User: The target is a nuclear transport factor 2 family protein from Paludibacterium sp., with this sequence: MARQINGAVKVARAYFEAMANKDVAGVLALAAEQVTCDSPAGSLSGVQAYRGFHEGFARMLEKLTLQALFGDEERAVIVYRADTLPVKGGYVTEHLTVRAGKIVADQFIYDAAPYAAYLAALPQR

The starting binder is a nanobody, numbered sequentially along its chain: QVQLVESGGGLVQAGGSLRLSCAASGFYPYWSQVAWYRQAPGKEREWVAAIIYFNGNTKYADSVKGRFTISRDNAKNTVYLQMNSLKPEDTAVYYCYVRLADEYWGQGTQVTVSA

Advisor: All structures and binding effects here are computed predictions rather than measurements.

User: Does the binder with F27D and E103M bind more tightly than the starting design?

Advisor: No, predicted binding is weaker. The binder's Glu103, in CDR3, forms a salt bridge with target Arg125, while Phe27 in CDR1 only grazes target Arg59. Methionine cannot keep that charge pairing, which may explain the loss, but the variant has no reliable pose to inspect. The start remains the working design.

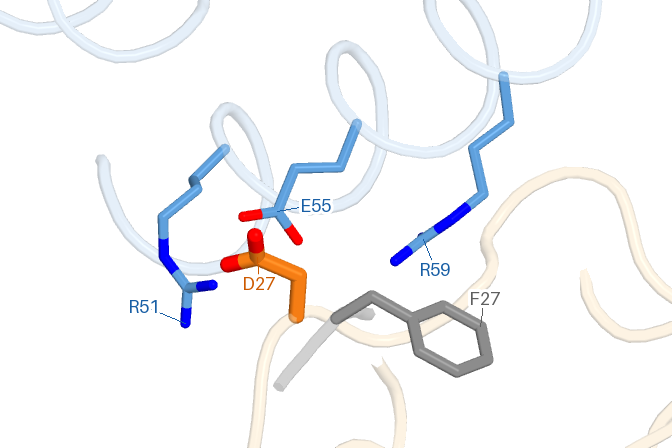
F27D overlaid on the earlier pose, with the old side chain gray, the new one orange, and target Arg51, Glu55 and Arg59 blue. In every panel, a dashed line is a polar contact in that particular model; the discussion ignores those that don't recur across predictions.

User: What consequence do L100S and Y104W have for binding?

Advisor: Essentially none is predicted. In CDR3, Leu100 lies against target Gly56, Arg59 and Met60, and the small, polar serine gives up that packing. Meanwhile, binder Trp104 settles against target Arg59, and binder Asp102 gains a salt bridge to it, perhaps compensating. Neither swap is kept.

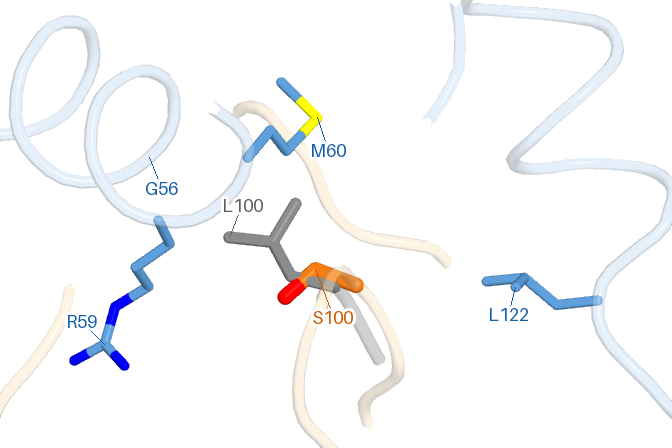
L100S beside target Gly56, Arg59, Met60 and Leu122.

User: Would skipping Q33R with R99G mean missing a better binder?

Advisor: No, it is predicted to bind about the same. Binder Gln33 hydrogen-bonds to the backbone of target Leu119, and the longer arginine also reaches the backbones of Leu122 and Pro123. Glycine, however, removes binder Arg99's packing against target Leu122. The effects may cancel, and the working design stands.

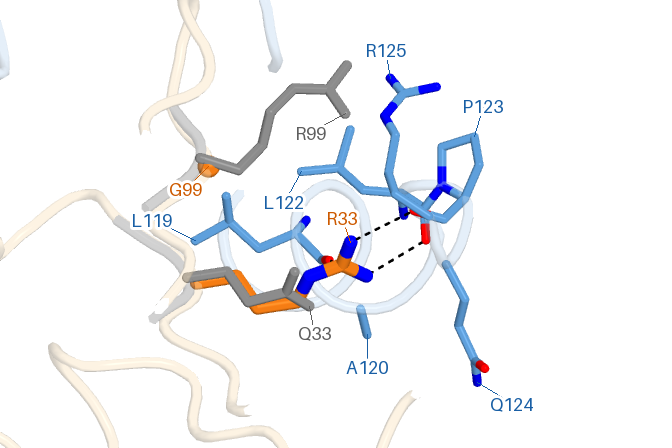
Q33R and R99G near target Leu119, Leu122, Pro123 and Arg125.

User: How do Q33V and R99P look for binding?

Advisor: Poor; modelled binding deteriorates, so both are dropped. Valine's side chain cannot make binder Gln33's hydrogen bond to target Leu119, and proline may distort CDR3. Without a dependable pose, both explanations are inferences.

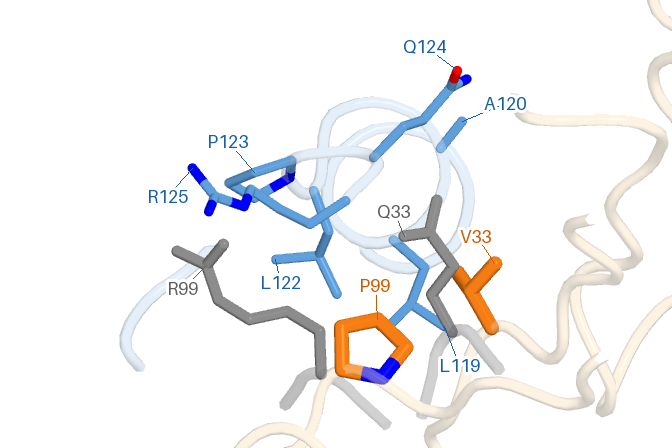
Q33V and R99P near target Leu119, Leu122, Pro123 and Arg125.

User: Is the effect of F27K, R99F and A101D on affinity positive, negative or null?

Advisor: Strongly negative in the prediction, and none is kept. Binder Phe27 and Ala101 both skim target Arg59, while binder Arg99 rests on target Leu122. The swaps put new charges in two loops and replace a flexible side chain with a rigid ring, but the variant cannot be placed reliably, so the cause is unresolved.

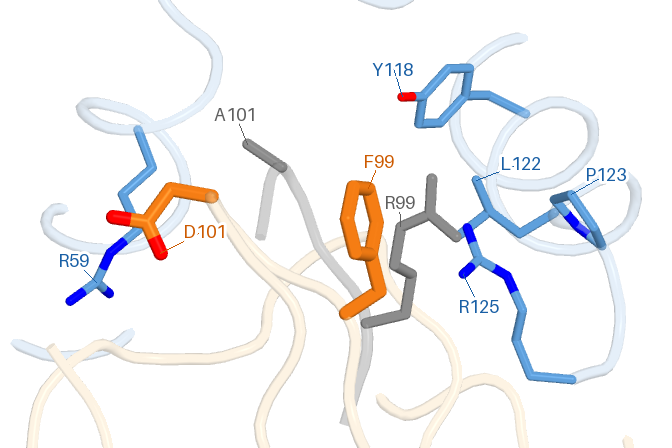
R99F and A101D overlaid on the earlier pose, near target Arg59, Leu122 and Arg125.

User: Does the design with Y30M and W31I bind more tightly?

Advisor: No, it is expected to bind far more weakly. In CDR1, Trp31 nestles among target Phe53, Gly56, Phe57, Met60, Tyr110 and Tyr115 and hydrogen-bonds to the Phe53 backbone. Binder Tyr30 covers target Ala41, Leu44 and Phe53. No trustworthy pose emerges, but the smaller replacements probably fill this hydrophobic site poorly, and isoleucine lacks tryptophan's hydrogen-bonding ring nitrogen. Both aromatics stay.

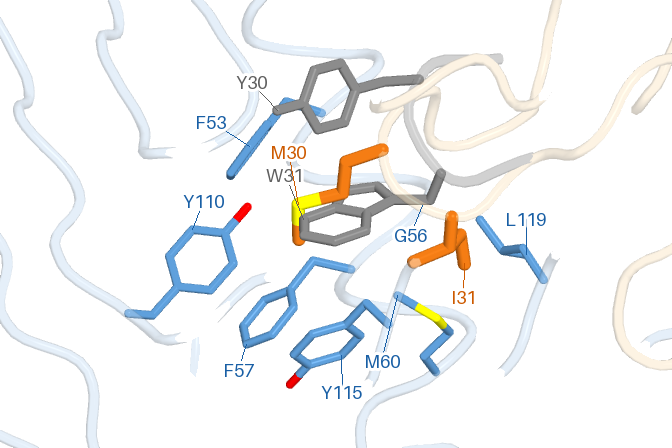
W31I and Y30M overlaid on the earlier pose, among target Phe53, Phe57, Met60 and Tyr115.

User: What do G26N and Q33R do to binding?

Advisor: Predicted binding becomes stronger. Binder Arg33 hydrogen-bonds to the target backbone at Leu119, Leu122 and Pro123 and leans on both leucines, whereas glutamine bonded only to Leu119. A long side chain rich in donors suits such exposed carbonyls. Binder Asn26 makes no lasting contact, and framework Trp47 loses its hydrogen bond to target Gln124. Arginine looks the likelier contributor, though it is not tested alone. Both swaps enter the working design.

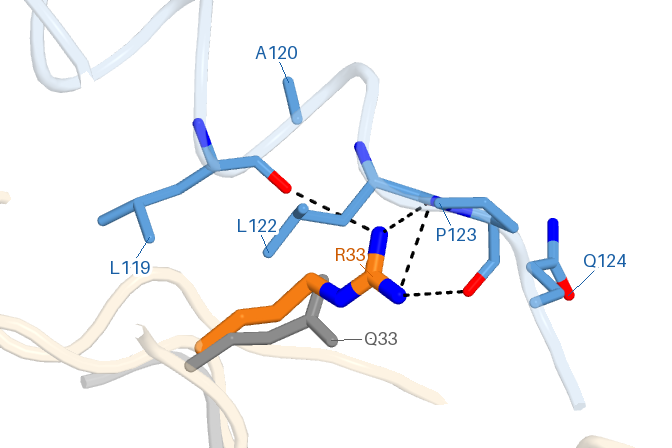
Q33R beside target Leu119, Leu122, Pro123 and Gln124.

User: If I drop Y28F with I52F from the panel, do I miss a better binder?

Advisor: No, drop it; computed binding declines sharply. Binder Tyr28 contacts target Gln48 and Gly52, and Ile52 in CDR2 sits against target Leu119 and Ala120. One swap removes a hydroxyl and the other adds bulk, but the resulting pose is too uncertain to explain so large a loss.

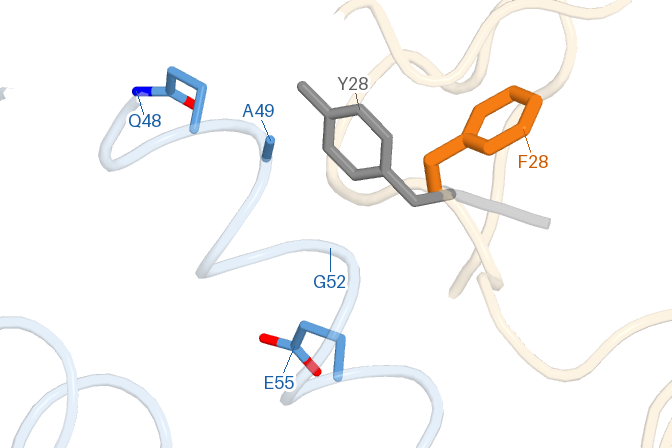
Y28F near target Gln48, Ala49, Gly52 and Glu55.

User: How does Y28F look together with Y53G and F54I?

Advisor: Promising: predicted binding improves. Binder Phe28 trades target Gln48 for the hydrophobic Leu44 and makes a backbone hydrogen bond with Gly52. In CDR2, Gly53 replaces a tyrosine that had no steady contact, and Ile54 keeps phenylalanine's hold on target Tyr115 and Leu119 while exchanging Ala41 and Ala116 for Ala112. Binder Tyr30 also gains a hydrogen bond to target Tyr110. A slimmer CDR2 may let CDR1 seat better, though no swap can be credited alone. All three are carried forward.

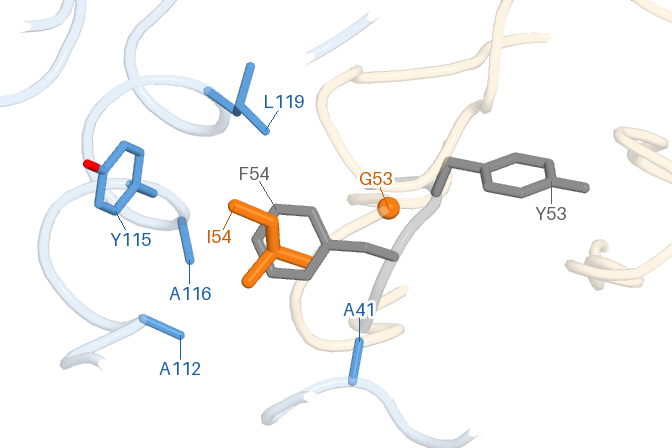
F54I and Y53G near target Ala41, Ala112, Tyr115 and Leu119.

User: Is the effect of Y30G, I54F and A101V positive, negative or null?

Advisor: Null, as modelled. Glycine gives up binder Tyr30's packing and its hydrogen bond to target Tyr110, and binder Trp31 loses target Tyr110 and Tyr115. In return, binder Phe54 spreads onto target Ala41, Tyr110 and Ala116, and binder Val101 reaches target Met60 and Leu85. The added hydrophobic contact may offset the losses. The working design is unchanged.

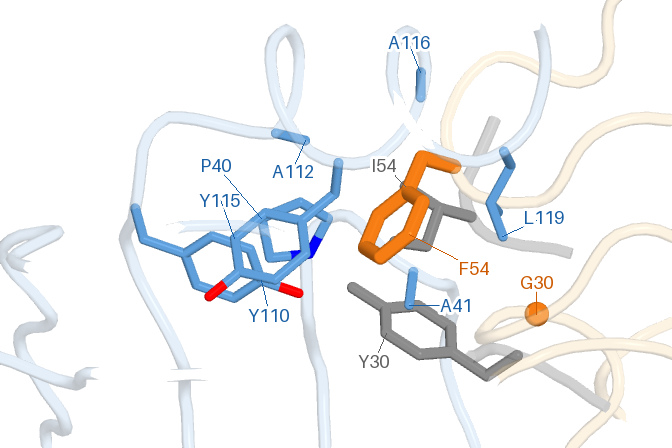
I54F and Y30G near target Ala41, Tyr110, Tyr115 and Leu119.

User: Do F28A, Y30L and Y97P give tighter binding than the working design?

Advisor: No, predicted binding is weaker. Binder Ala28 keeps the backbone bond to target Gly52 but cannot reach Leu44. Binder Leu30 still meets target Ala41 and Phe53, yet has no hydroxyl for Tyr110. In CDR3, Pro97 loses tyrosine's contact with target Arg125. Thinner packing at several sites probably adds up, and the swaps are discarded.

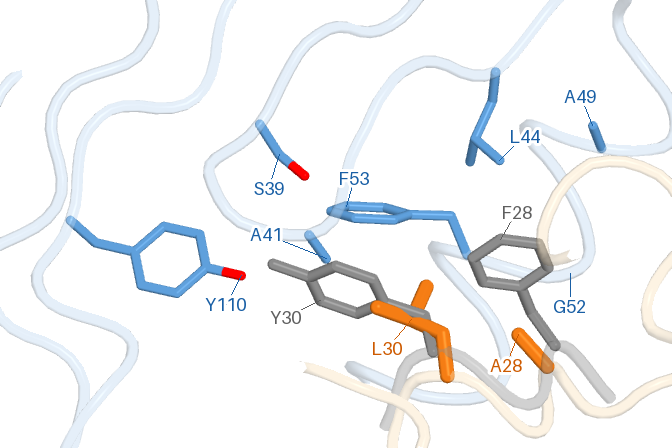
Y30L and F28A near target Ala41, Leu44, Gly52, Phe53 and Tyr110.

User: What consequence do S32D and L100I have?

Advisor: Modelled binding becomes much weaker, so neither is kept. Binder Ile100 holds target Met60 but loses Gly56, and binder Tyr30 loses its bond to target Tyr110. Binder Asp32, like serine, only brushes target Leu119. Since an earlier design tolerated serine at position 100, the trouble may be a charge beside a hydrophobic surface, or isoleucine's branching, more than the lost leucine packing.

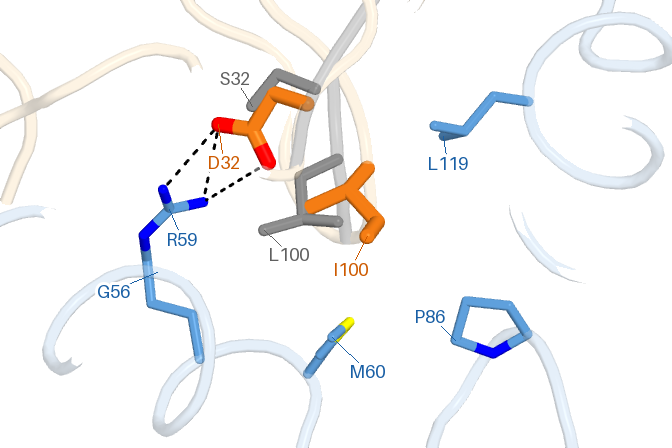
L100I and S32D near target Gly56, Met60 and Leu119.

User: Would leaving out Y30F with R33Y cost me a better binder?

Advisor: No, leave it out; predicted binding falls steeply. Binder Tyr33 still touches target Leu122 but makes none of arginine's backbone hydrogen bonds. Binder Phe30 lacks the hydroxyl that bonded to target Tyr110, and binder Trp31 slips off target Tyr110 and Tyr115. The Gly30 design absorbed similar losses around Tyr110, which points toward Arg33, although that design had possible compensating swaps.

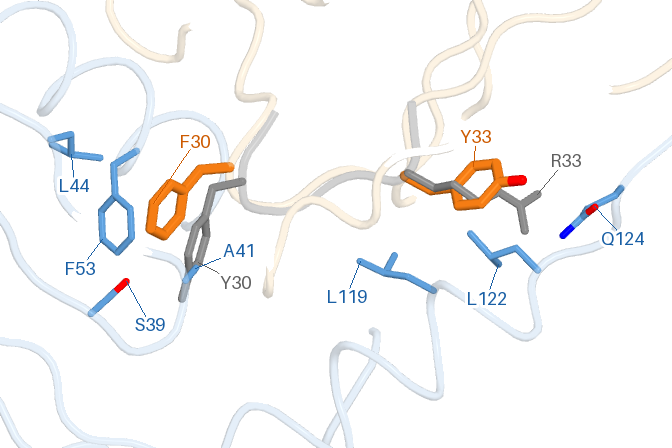
Y30F and R33Y near target Ala41, Phe53, Leu119 and Leu122.

User: How do W31Y, N55K and R99S look?

Advisor: Very poor; computed binding deteriorates greatly, and the working design stays. The swaps alter binder Trp31 in its hydrophobic site, Asn55 against target Ala116, and Arg99 against target Leu122. There is no credible pose, but both designs that replace Trp31 fare badly, suggesting that even another aromatic may not match its size and its bond to target Phe53.

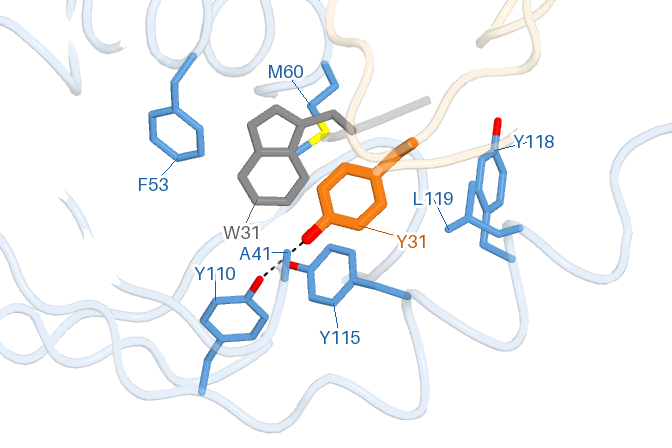
W31Y among target Phe53, Met60, Tyr110 and Tyr115.

User: Are Y30R and I54K positive, negative or null for affinity?

Advisor: Strongly negative by prediction, so both are dropped. Binder Tyr30 lies against target Ser39, Ala41, Phe53 and Tyr110, and binder Ile54 against target Ala112, Tyr115 and Leu119. These largely nonpolar patches offer no acidic partner, so burying positive charges there is probably costly, though no reliable pose confirms it.

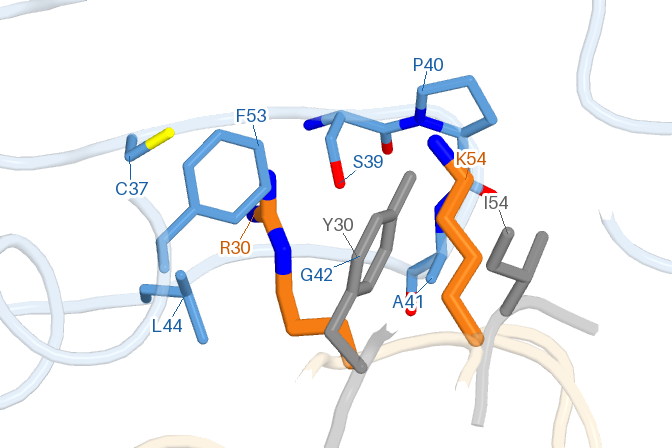
Y30R and I54K overlaid on the earlier pose, near target Ser39, Ala41, Leu44 and Phe53.

User: Does the design with I52F and A101V bind more tightly?

Advisor: Yes, it is predicted to, and both swaps join the working design. Binder Val101 packs against target Met60 and Leu85, a hydrophobic patch that alanine hardly reached. Binder Phe52 keeps target Leu119 and Ala120 but loses Ala116, while binder Asn26 and Phe28 gain contact with target Glu55. Valine's extra packing is a plausible contributor, but is not isolated. Phe28 and Phe52 fared badly together in an earlier binder, so their effect seems to depend on the surrounding residues, perhaps the now smaller 53 and 54.

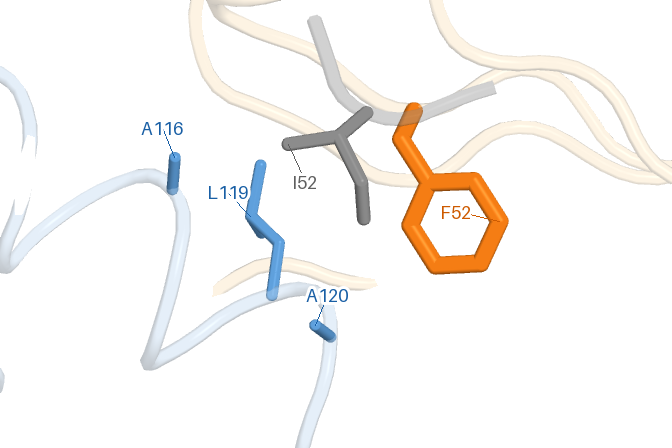
I52F beside target Ala116, Leu119 and Ala120.

User: What happens to binding with P29L, I54F and R99G?

Advisor: Predicted binding is essentially unchanged, although the pose shifts. Binder Phe54 reaches target Met60, Tyr110 and Leu119, and its backbone hydrogen-bonds to Ala41 and Tyr110. Binder Gly99 gives up packing against target Leu122, the CDR1 contacts with target Glu55 disappear, and binder position 29 makes no steady contact either way. Gains and losses may balance, and nothing is carried forward.

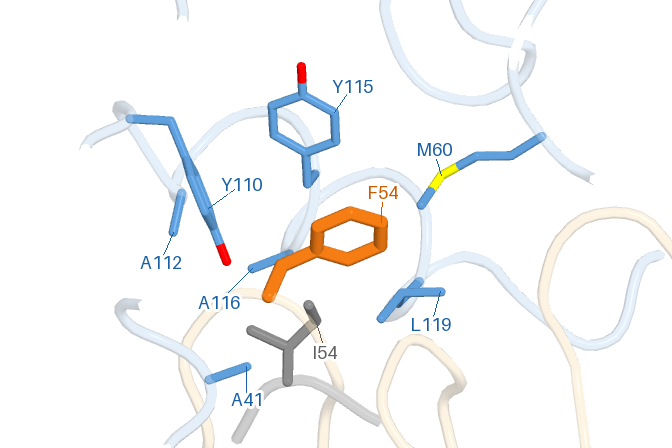
I54F among target Ala41, Met60, Tyr110, Tyr115 and Leu119.

User: Would I miss a better binder by skipping S32L, F52W and N55Q?

Advisor: No, skip them; expected binding declines sharply. Binder Phe52 already rests on target Leu119 and Ala120, while binder Ser32 and Asn55 lightly touch target Leu119 and Ala116, respectively. Every swap adds bulk along the same target helix, so crowding is plausible, but the pose is too uncertain to tell.

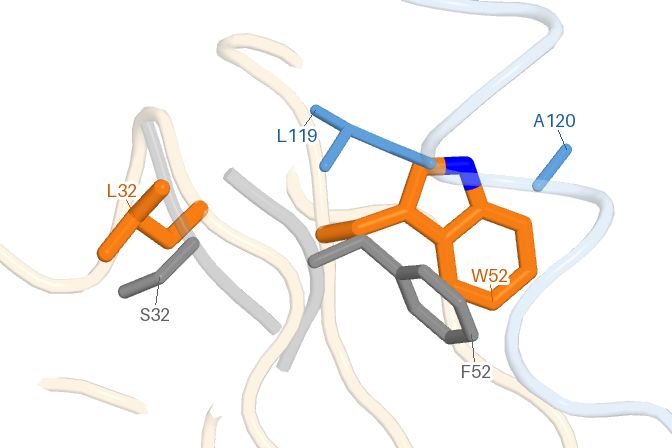
F52W and S32L beside target Leu119 and Ala120.

User: Which design comes out best overall?

Advisor: The one carrying G26N, Y28F, Q33R, I52F, Y53G, F54I and A101V. It has a confidently modelled interface and is predicted to bind far better than the start: QVQLVESGGGLVQAGGSLRLSCAASNFFPYWSRVAWYRQAPGKEREWVAAIFGINGNTKYADSVKGRFTISRDNAKNTVYLQMNSLKPEDTAVYYCYVRLVDEYWGQGTQVTVSA

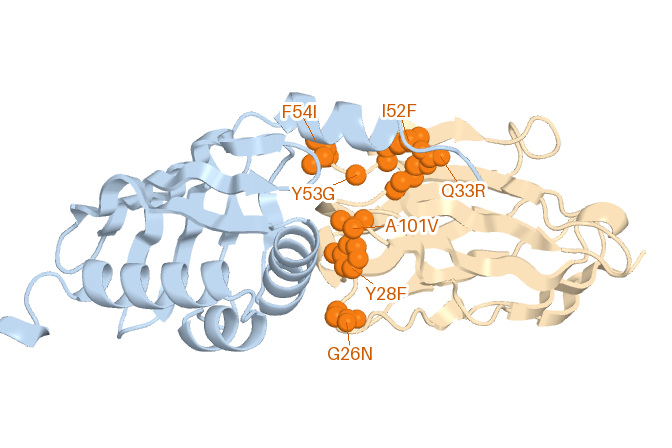
The whole final complex, with the target pale blue, the binder pale orange, and side chains that differ from the start as orange spheres.

User: What does this target want from a binder?

Advisor: The predictions favor a hydrophobic center edged with hydrogen bonds. In CDR1, that means Trp31 in the site around target Phe53, Met60 and Tyr115, Phe28 along the helix bearing target Gly56, and Arg33 bonding to the target backbone at Leu122 and Pro123. Binder Tyr30 adds bonds to target Ser39 and Tyr110, though other packing may substitute for it.

They also favor nonpolar side chains at binder positions 52 and 54, against target Tyr115 through Ala120, and at 100 and 101, around target Met60 and Leu85. At the rim, binder Tyr37, Tyr97 and the acidic Glu103 engage target Arg125.

They disfavor designs that replace binder Trp31, put valine or tyrosine at 33, place charges at 30, 32 or 54, or add bulk at 32, 52 and 55 together. Every design combines swaps, so these preferences are best read in the context of their neighbors.